The starting design is a nanobody (VHH) that sits across strands and adjoining loops of its target, a Streptomyces killer toxin-like beta/gamma crystallin domain-containing protein. Every structure and every effect on binding here is a prediction model's presumably sensible guess, and none has been measured.

Target sequence: MKRTVKRSVLSALTTLGAAISLTLVTSPQAHAIDMVECGPSDFLTVNWHIEYGGSWSTEKSCFANAGEFDMDVMGTEWLDSISTGNNRVQWWGDGRWQPDTPIGKNTVYTFPNHPGGVALDWIRIL

Starting design: QWQLVESGGGLVQAGGSLRLSCTASGFTIRFYFMGWYRQTAGNEREWVAFISPEGGTVYADSVKGRFTISRDNAKNTVYLQMNSLKPEDTAVYYCATRGFLSSDRGTYWGQGTPVTVSS

Predicted structure:
């Protein structure tokens, strides 16, 4: 099957209408959620830590694009704060996605009653 | 074509030191937790140390105070400085990483570098 001139995409395209759907707006690059360098304020920023037998490592990770990201590294991960940037966000911990209403854009979400953080298994950008 | 290549192993007397290196190719270690594991004959691999993308470190109790893990992201390399070596440290040492979305990318392992500590 020949690719019609895209360039055209439009192509012949007059030919036209219905084909629209098919010329593969199969998406350019549906990027799954992935880690990115921190800095830009529109990225999701997650401050978290890992604990191993009395030792721990404080982490800052930044994310872009919608999806779910597995935060499991060695089995003991704790969420300390979230800055959502241009994203709507939930985390999975204690057996559920929370909060029920996703954390809205441009929000810093903290856990003042949980100085050791809350359980963290997955992070989600909606 | 992700690869991890360990080097620096060898024979050393008890009380001595060795520095292991692990160089990655096909990916940058910048966002990955990197670790060292070791394995003696007939046993499962044992975790030794790991280092976070931000440089935080954690050690197994058996090596704490004697081993130091470090990373050089510019050289795409992780190190294990092993001091005050004991015969019990004799093993094949493996570099490993745990990536994002662990299910598909899993843990990547090098081929190992043998370390023998003679008494």
């Amino acid at each position: 099957m020949k690719r019609t001139v895209k360039r055209s995409v439009l192509s012949a395209l007059t030919t036209l209408g219905a084909a629209i759907s098919l010329t593969l707006v199969t998406s350019p690059q549906a990027h799954a959620i992935d880690m990115v360098e921190c800095g830009p304020s529109d990225f999701l920023t997650v401050n978290w830590h890992i604990e191993y037998g009395g030792s721990w490592s404080t982490e800052k990770s930044c994310f872009a694009n919608a999806g779910e990201f597995d935060m499991d590294v060695m089995g003991t991960e704790w969420l300390d704060s979230i800055s959502t940037g241009n994203n709507r966000v939930q985390w999975w911990g204690d057996g559920r996605w929370q909060p029920d209403t996703p954390i809205g854009k441009n929000t810093v979400y903290t856990f003042p009653n949980h100085p050791g953080g809350v359980a963290l298994d997955w992070i989600r950008i909606l | 074509q992700w690869q991890l290549v360990e080097s620096g192993g060898g024979l050393v007397q008890a009380g001595g030191s060795l520095r292991l290196s692990c160089t990655a190719s096909g990916f940058t270690i910048r966002f990955y937790f990197m670790g060292w594991y070791r394995q003696t004959a007939g046993n499962e691999r044992e975790w030794v140390a790991f280092i976070s993308p931000e440089g935080g470190t954690v050690y197994a109790d058996s090596v704490k105070g004697r081993f130091t893990i470090s990373r050089d992201n510019a050289k795409n390399t992780v190190y294990l400085q092993m001091n005050s070596l004991k015969p019990e440290d004799t093993a094949v040492y493996y570099c490993a990483t745990r990536g994002f979305l662990s299910s598909d990318r899993g843990t990547y392992w090098g081929q190992g570098t043998p370390v023998t500590v003679s008494s």

Residues are numbered sequentially along each chain, not by an antibody scheme. In the binder's CDR1, R30 forms a salt bridge with target E37, F31 lies against target M35, V36 and E37, and F33 nestles among target W48, I50, E59 and V73. Framework W47 meets target M74. In CDR2, F50 covers target I50 and M74, S52 hydrogen-bonds to target E59, and V58 leans on target Y52. In CDR3, R98 pairs with target D72 and hydrogen-bonds to the backbone of target V73, while F100 rests on target M35 and F69. This design is the current lead as we begin.

## Candidate 1

What happens when D104R reverses a charge in the binder's CDR3?

Result: The change is predicted to be harmless but no help, so the lead stays. Neither side chain holds a lasting contact with the target. The binder repositions, bringing its Y37, K64 and R105 to target M74, S55 and W122 respectively, without a net benefit.

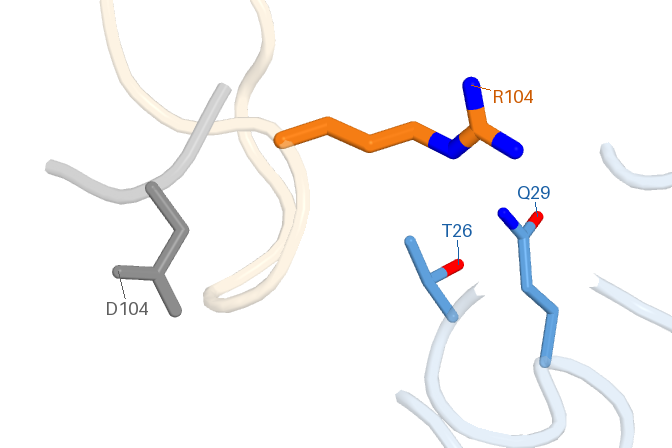
D104R with target T26 and Q29, the old binder laid onto the new pose; old side chains are gray, new ones orange and target residues blue. Here and below, any dashes link polar atoms that lie close in one sampled model; some don't hold up in repeat predictions, and the text doesn't count them.

## Candidate 2

How does the binder take F33V+S52F+F100Y, a change in each CDR?

Result: It is far less likely to bind, by the model, and the changes are dropped. No reliable placement emerges, so we can only infer from the old contacts. Valine may underfill the space beside target W48 and I50, and phenylalanine cannot supply serine's hydrogen bond to target E59.

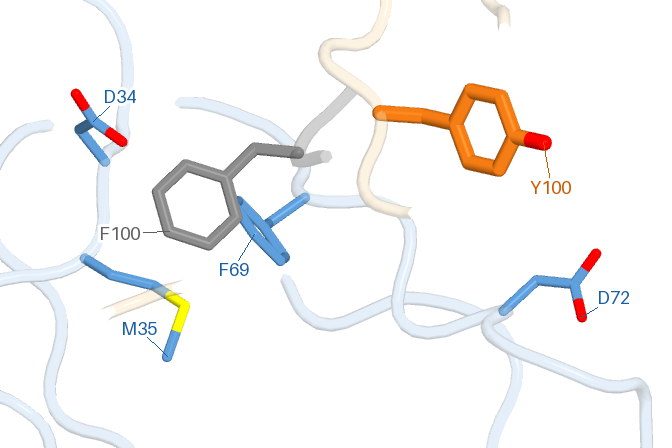
F100Y laid onto the earlier design's pose, with target D34, M35, F69 and D72.

## Candidate 3

R30Y+R98H+F100Y replaces both salt-bridging arginines and adds a ring hydroxyl. What do you expect?

Result: The set is predicted to be about neutral, and the lead is unchanged. Both salt bridges vanish as the binder resettles, leaving its Y30 against target E37 and its H98 against target M74. Binder Y100 keeps target M35 and F69 and adds W48, M71 and V73, so broader packing may offset the lost charge pairs.

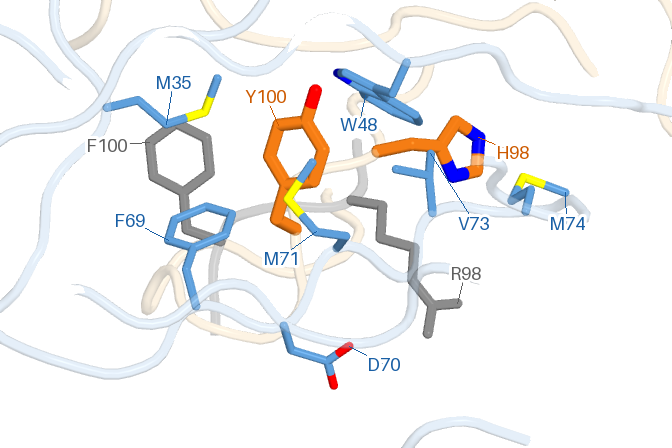
F100Y+R98H with target M35, W48, F69, M71, V73 and M74.

## Candidate 4

What about three smaller side chains, R30K+F33V+S52A?

Result: Together they are predicted to be harmful, and we leave them behind. The model cannot place this binder with confidence. Lysine keeps the charge that faced target E37, which makes the missing ring at binder 33 and hydroxyl at binder 52 the likelier causes.

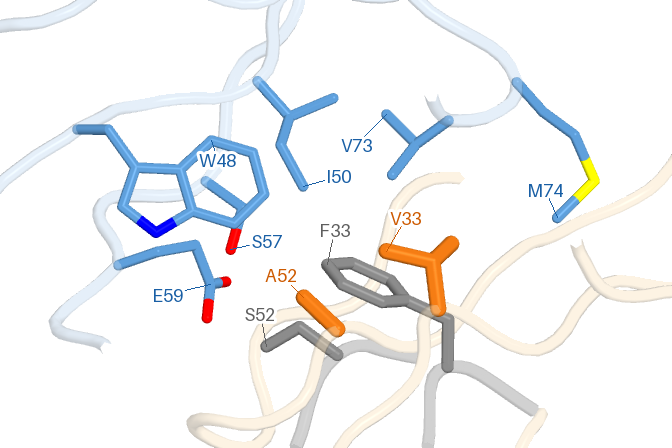
F33V+S52A with target W48, I50, E59 and V73.

## Candidate 5

Where does T57A+V58M+L101I take the design?

Result: It is more likely to bind, by the model, and becomes the current lead. Where binder V58 met target Y52, the longer methionine stretches along target I50, S55, W56 and S57. The backbone of binder Y59 gains a hydrogen bond to target S55, and binder W47 moves from target M74 to G53. Binder A57 and I101 give up their predecessors' faint contacts, so methionine is the plausible contributor, though it is not tested alone.

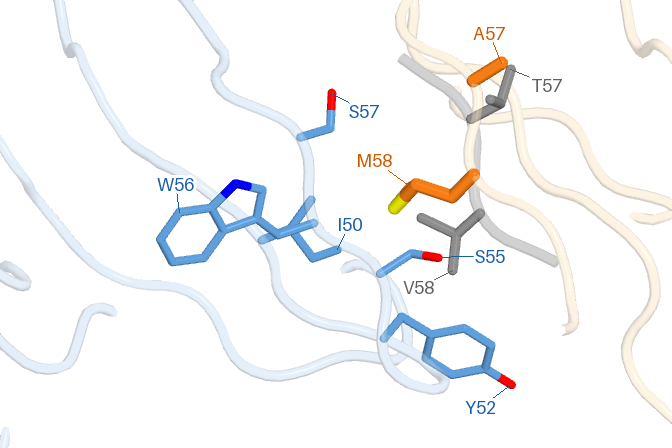
V58M+T57A with target I50, Y52, S55, W56 and S57.

## Candidate 6

Starting from this lead, what does G56R+M58V+I101P do?

Result: The combination is predicted to be very harmful and is set aside. It yields no trustworthy pose. Valine presumably surrenders methionine's reach, arginine may crowd a spot where glycine just grazed target S57, and proline constrains CDR3. This candidate cannot separate those effects.

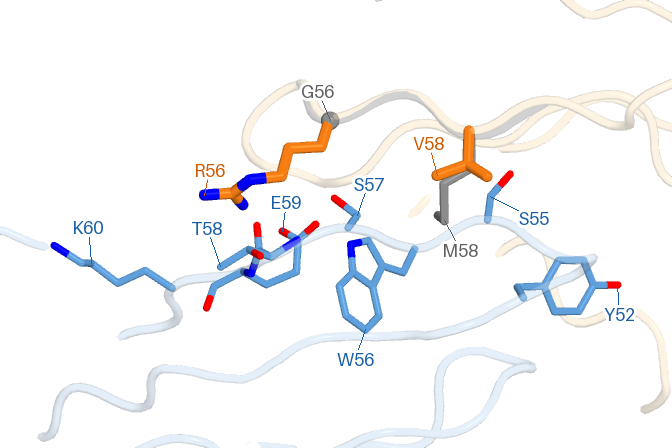
M58V+G56R laid onto the earlier design's pose, with target Y52, S55, W56 and S57.

## Candidate 7

Suppose we remove one aromatic side chain and add two, with F33I+S52F+R105W?

Result: Binding becomes much less likely, by the model, and the lead stands. The binder's placement is uncertain. Its R105 had no stable partner, whereas its F33 lay against target W48, I50 and V73 and its S52 bonded to target E59, so suspicion falls mainly on those two.

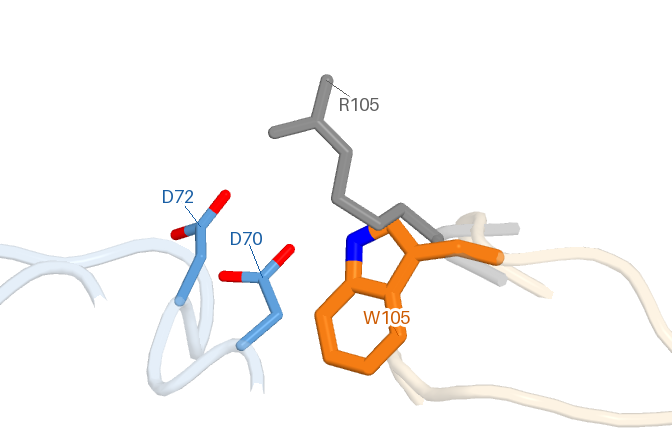
R105W laid onto the earlier design's pose, with target D70 and D72.

## Candidate 8

F31I+F33Y+F100N exchanges three interface phenylalanines. Which way does it go?

Result: The exchange is predicted to be harmful and is not kept. In an altered pose, binder I31 touches target V36 and E37 but not M35, and binder Y33 hydrogen-bonds to target E59 while binder S52 lets go. Binder N100 turns to target D34, leaving target F69 and V73. A small polar amide probably suits that greasy patch poorly.

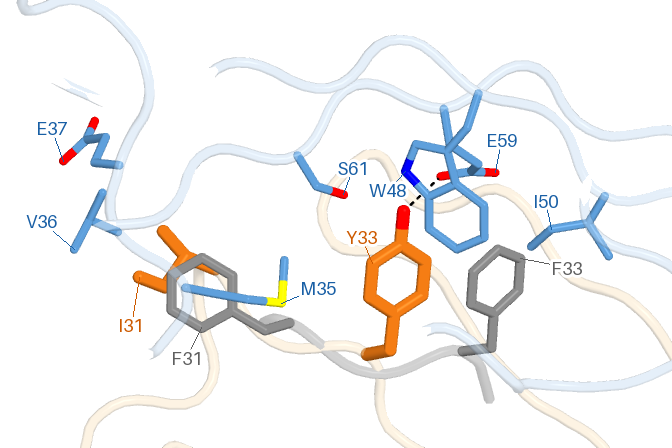
F33Y+F31I with target M35, V36, E37, W48 and E59.

## Candidate 9

Binder E54 lies near target E59 and K60. What follows from E54G?

Result: This single change makes binding less likely, by the model, so glutamate stays. Its light touch on both target residues disappears, and the binder moves, separating its F50 from target Y52. Such faint contacts hardly explain the cost; perhaps glycine makes CDR2 too flexible.

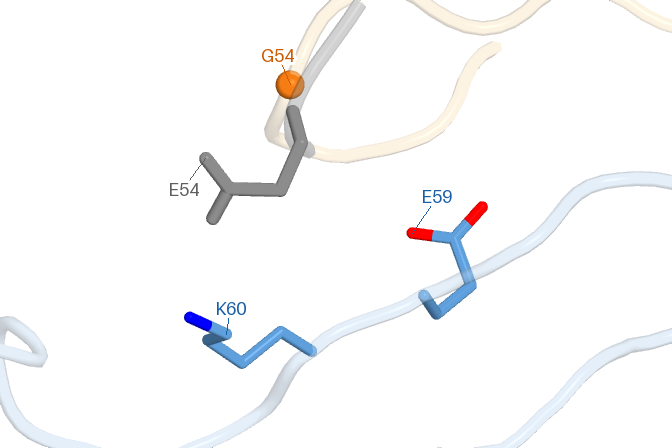
E54G with target E59 and K60.

## Candidate 10

How do a new ring and two charge reversals, M58F+R98E+D104R, play out?

Result: They are predicted to be helpful, and all three enter the current lead. Binder F58 retains methionine's contacts with target I50, S55, W56 and S57 and adds target Y52, although binder Y59 loses its backbone hydrogen bond. Binder 98 lets go of target M74, and binder 104 still has no regular partner. A broad ring lying on the strands is an appealing explanation, but the charge changes may contribute.

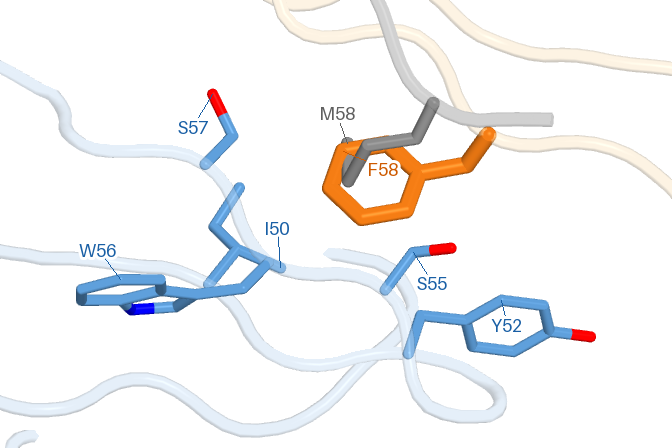
M58F with target I50, Y52, S55, W56 and S57.

## Candidate 11

What would you predict for E54S+G99H+F100M?

Result: It is about as likely to bind as the current lead, by the model, and is not adopted. Binder S54 trades glutamate's packing against target E59 for hydrogen bonds to target S57, E59 and the T58 backbone. Binder H99 stays peripheral. Binder M100 keeps target W48, F69, M71 and V73 but loses M35, suggesting that a flexible hydrophobic chain can do much of the ring's work.

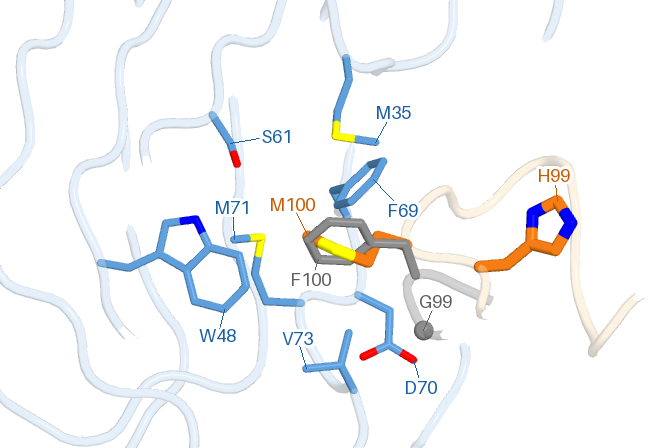
F100M+G99H with target M35, W48, F69, M71 and V73.

## Candidate 12

Each change in F50W+S52N+F58L keeps its position hydrophobic or polar, as before. How does the set fare?

Result: It is predicted to be strongly harmful, and we keep the lead. Binder W50 holds target M74 and adds I50, and binder N52 still bonds to target E59. Binder L58, however, reaches only target S55. That shrunken footprint is the most visible loss, though the bulkier neighbours could share the blame.

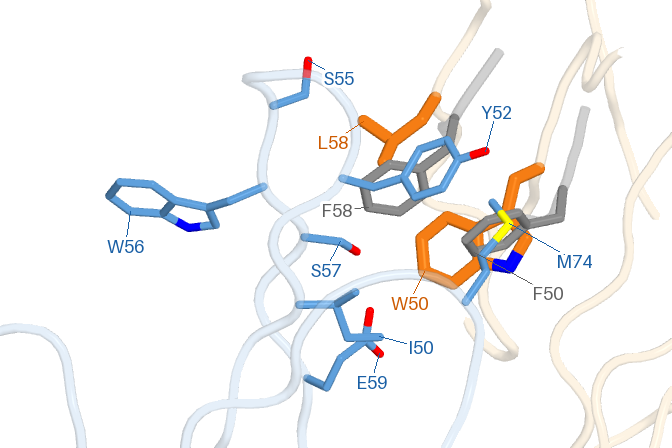
F58L+F50W with target I50, Y52, S55, W56, S57 and M74.

## Candidate 13

And if we introduce branched aliphatic side chains, R30V+F33I+Y59L?

Result: The model makes this candidate less likely to bind, so it goes no further. Binder V30 cannot form the salt bridge with target E37, and binder I33 keeps target V73 but loses W48 and I50. Binder 59 has no persistent contact either way, which points toward the CDR1 changes.

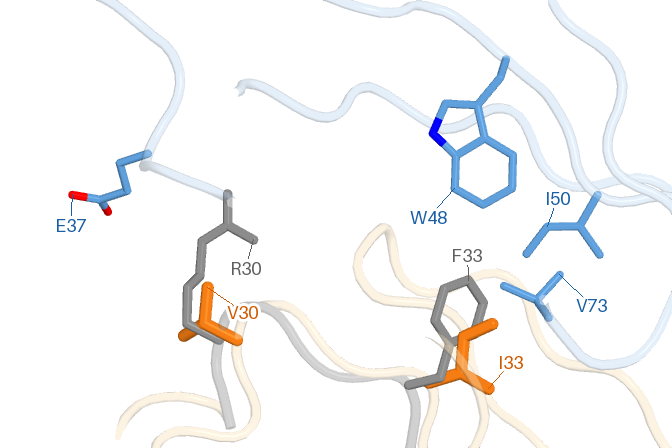
F33I+R30V with target E37, W48, I50 and V73.

## Candidate 14

What comes of enlarging three side chains with F33Y+P53L+F100W?

Result: The enlargement is predicted to be harmful and is discarded. Binder L53 reaches target M35, but binder Y33 loses target I50. Binder W100 lies against target F69 and D70, giving up M35, W48, M71 and V73. Tryptophan may be too large to settle where phenylalanine does.

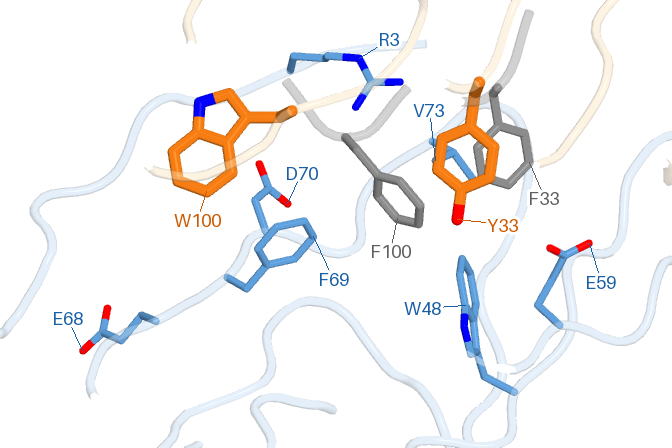
F100W+F33Y with target W48, F69, D70 and V73.

## Candidate 15

What does I101P do on its own?

Result: Proline is predicted to be helpful, giving us a new current lead. Isoleucine had no lasting contact and proline only brushes target F69, but neighbouring binder S102 gains a hydrogen bond to the backbone of target D70. Proline may hold CDR3 in a shape that presents this serine. Its presence in candidate 6, with other changes and on another lead, shows why a group's outcome cannot be assigned to each member.

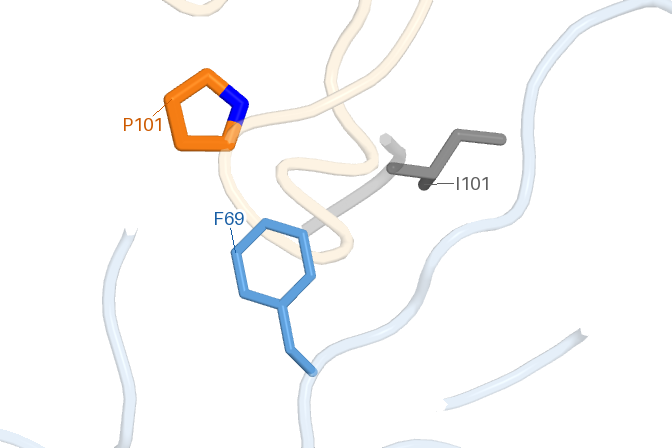
I101P with target F69, the old binder laid onto the new pose.

## Candidate 16

F31Y+E98R+R105P adds a hydroxyl, restores an arginine and puts another proline in CDR3. What is your call?

Result: By the model, this candidate is far less likely to bind, and the lead holds. Binder Y31 adds a hydrogen bond to target E37, but binder R98 only skims target D72 and V73. The binder reorients, its F100 losing target M35 and W48, its F50 losing target Y52, and its E54 approaching the like charge of target E59. Proline at binder 105 makes no firm contact but might distort the loop; no single cause is isolated.

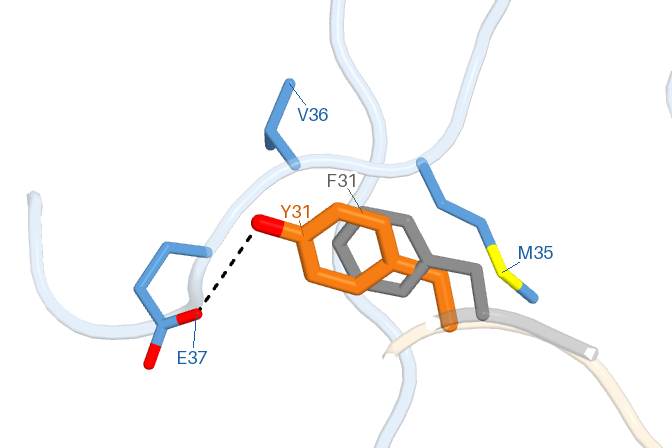
F31Y with target M35, V36 and E37.

## What the target asks of a binder

The best design is candidate 15, which carries T57A+V58F+R98E+L101P+D104R relative to the start. It is far more likely to bind than the start, by the model, and its interface is confidently predicted.

Final design: QWQLVESGGGLVQAGGSLRLSCTASGFTIRFYFMGWYRQTAGNEREWVAFISPEGGAFYADSVKGRFTISRDNAKNTVYLQMNSLKPEDTAVYYCATEGFPSSRRGTYWGQGTPVTVSS

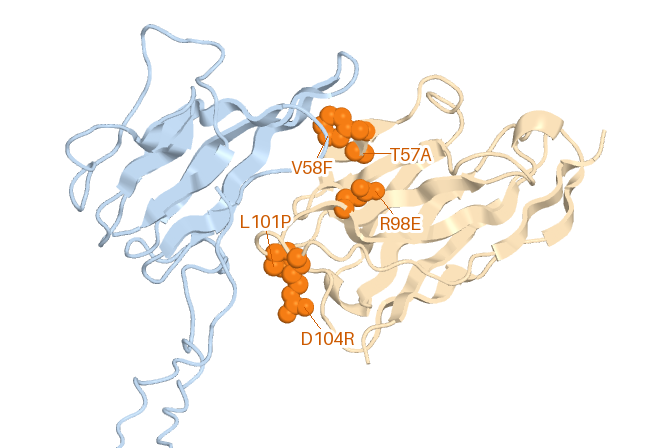
The final complex, with the target pale blue, the binder pale orange and side chains that differ from the start as orange spheres.

The predictions favor a binder face built around phenylalanines. At binder 58, the ring spans target I50, Y52 and S55 through S57; methionine covers most of that surface, while valine and leucine cover little. Binder F33 fits against target W48, I50 and V73, and binder F100 fills the patch of target M35, W48, F69, M71 and V73. Tyrosine or methionine can appear at binder 100 without a net predicted cost, whereas asparagine and tryptophan abandon much of the patch. Binder F31 covers target M35 through E37, and binder W47 and F50 cover target Y52 and M74.

Around that core, the predictions favor small hydrogen-bonding side chains: binder S52 facing target E59, and binder S102 facing the backbone of target D70, apparently helped by proline at binder 101. Binder R30 pairs with target E37, though salt bridges seem more negotiable than packing.

They argue against glycine at binder 54 and against trading broad hydrophobic contact for an extra hydrogen bond. They also favor leaving binder F33 and S52 in place: neither is changed alone, but every candidate that replaces either is predicted to be less likely to bind.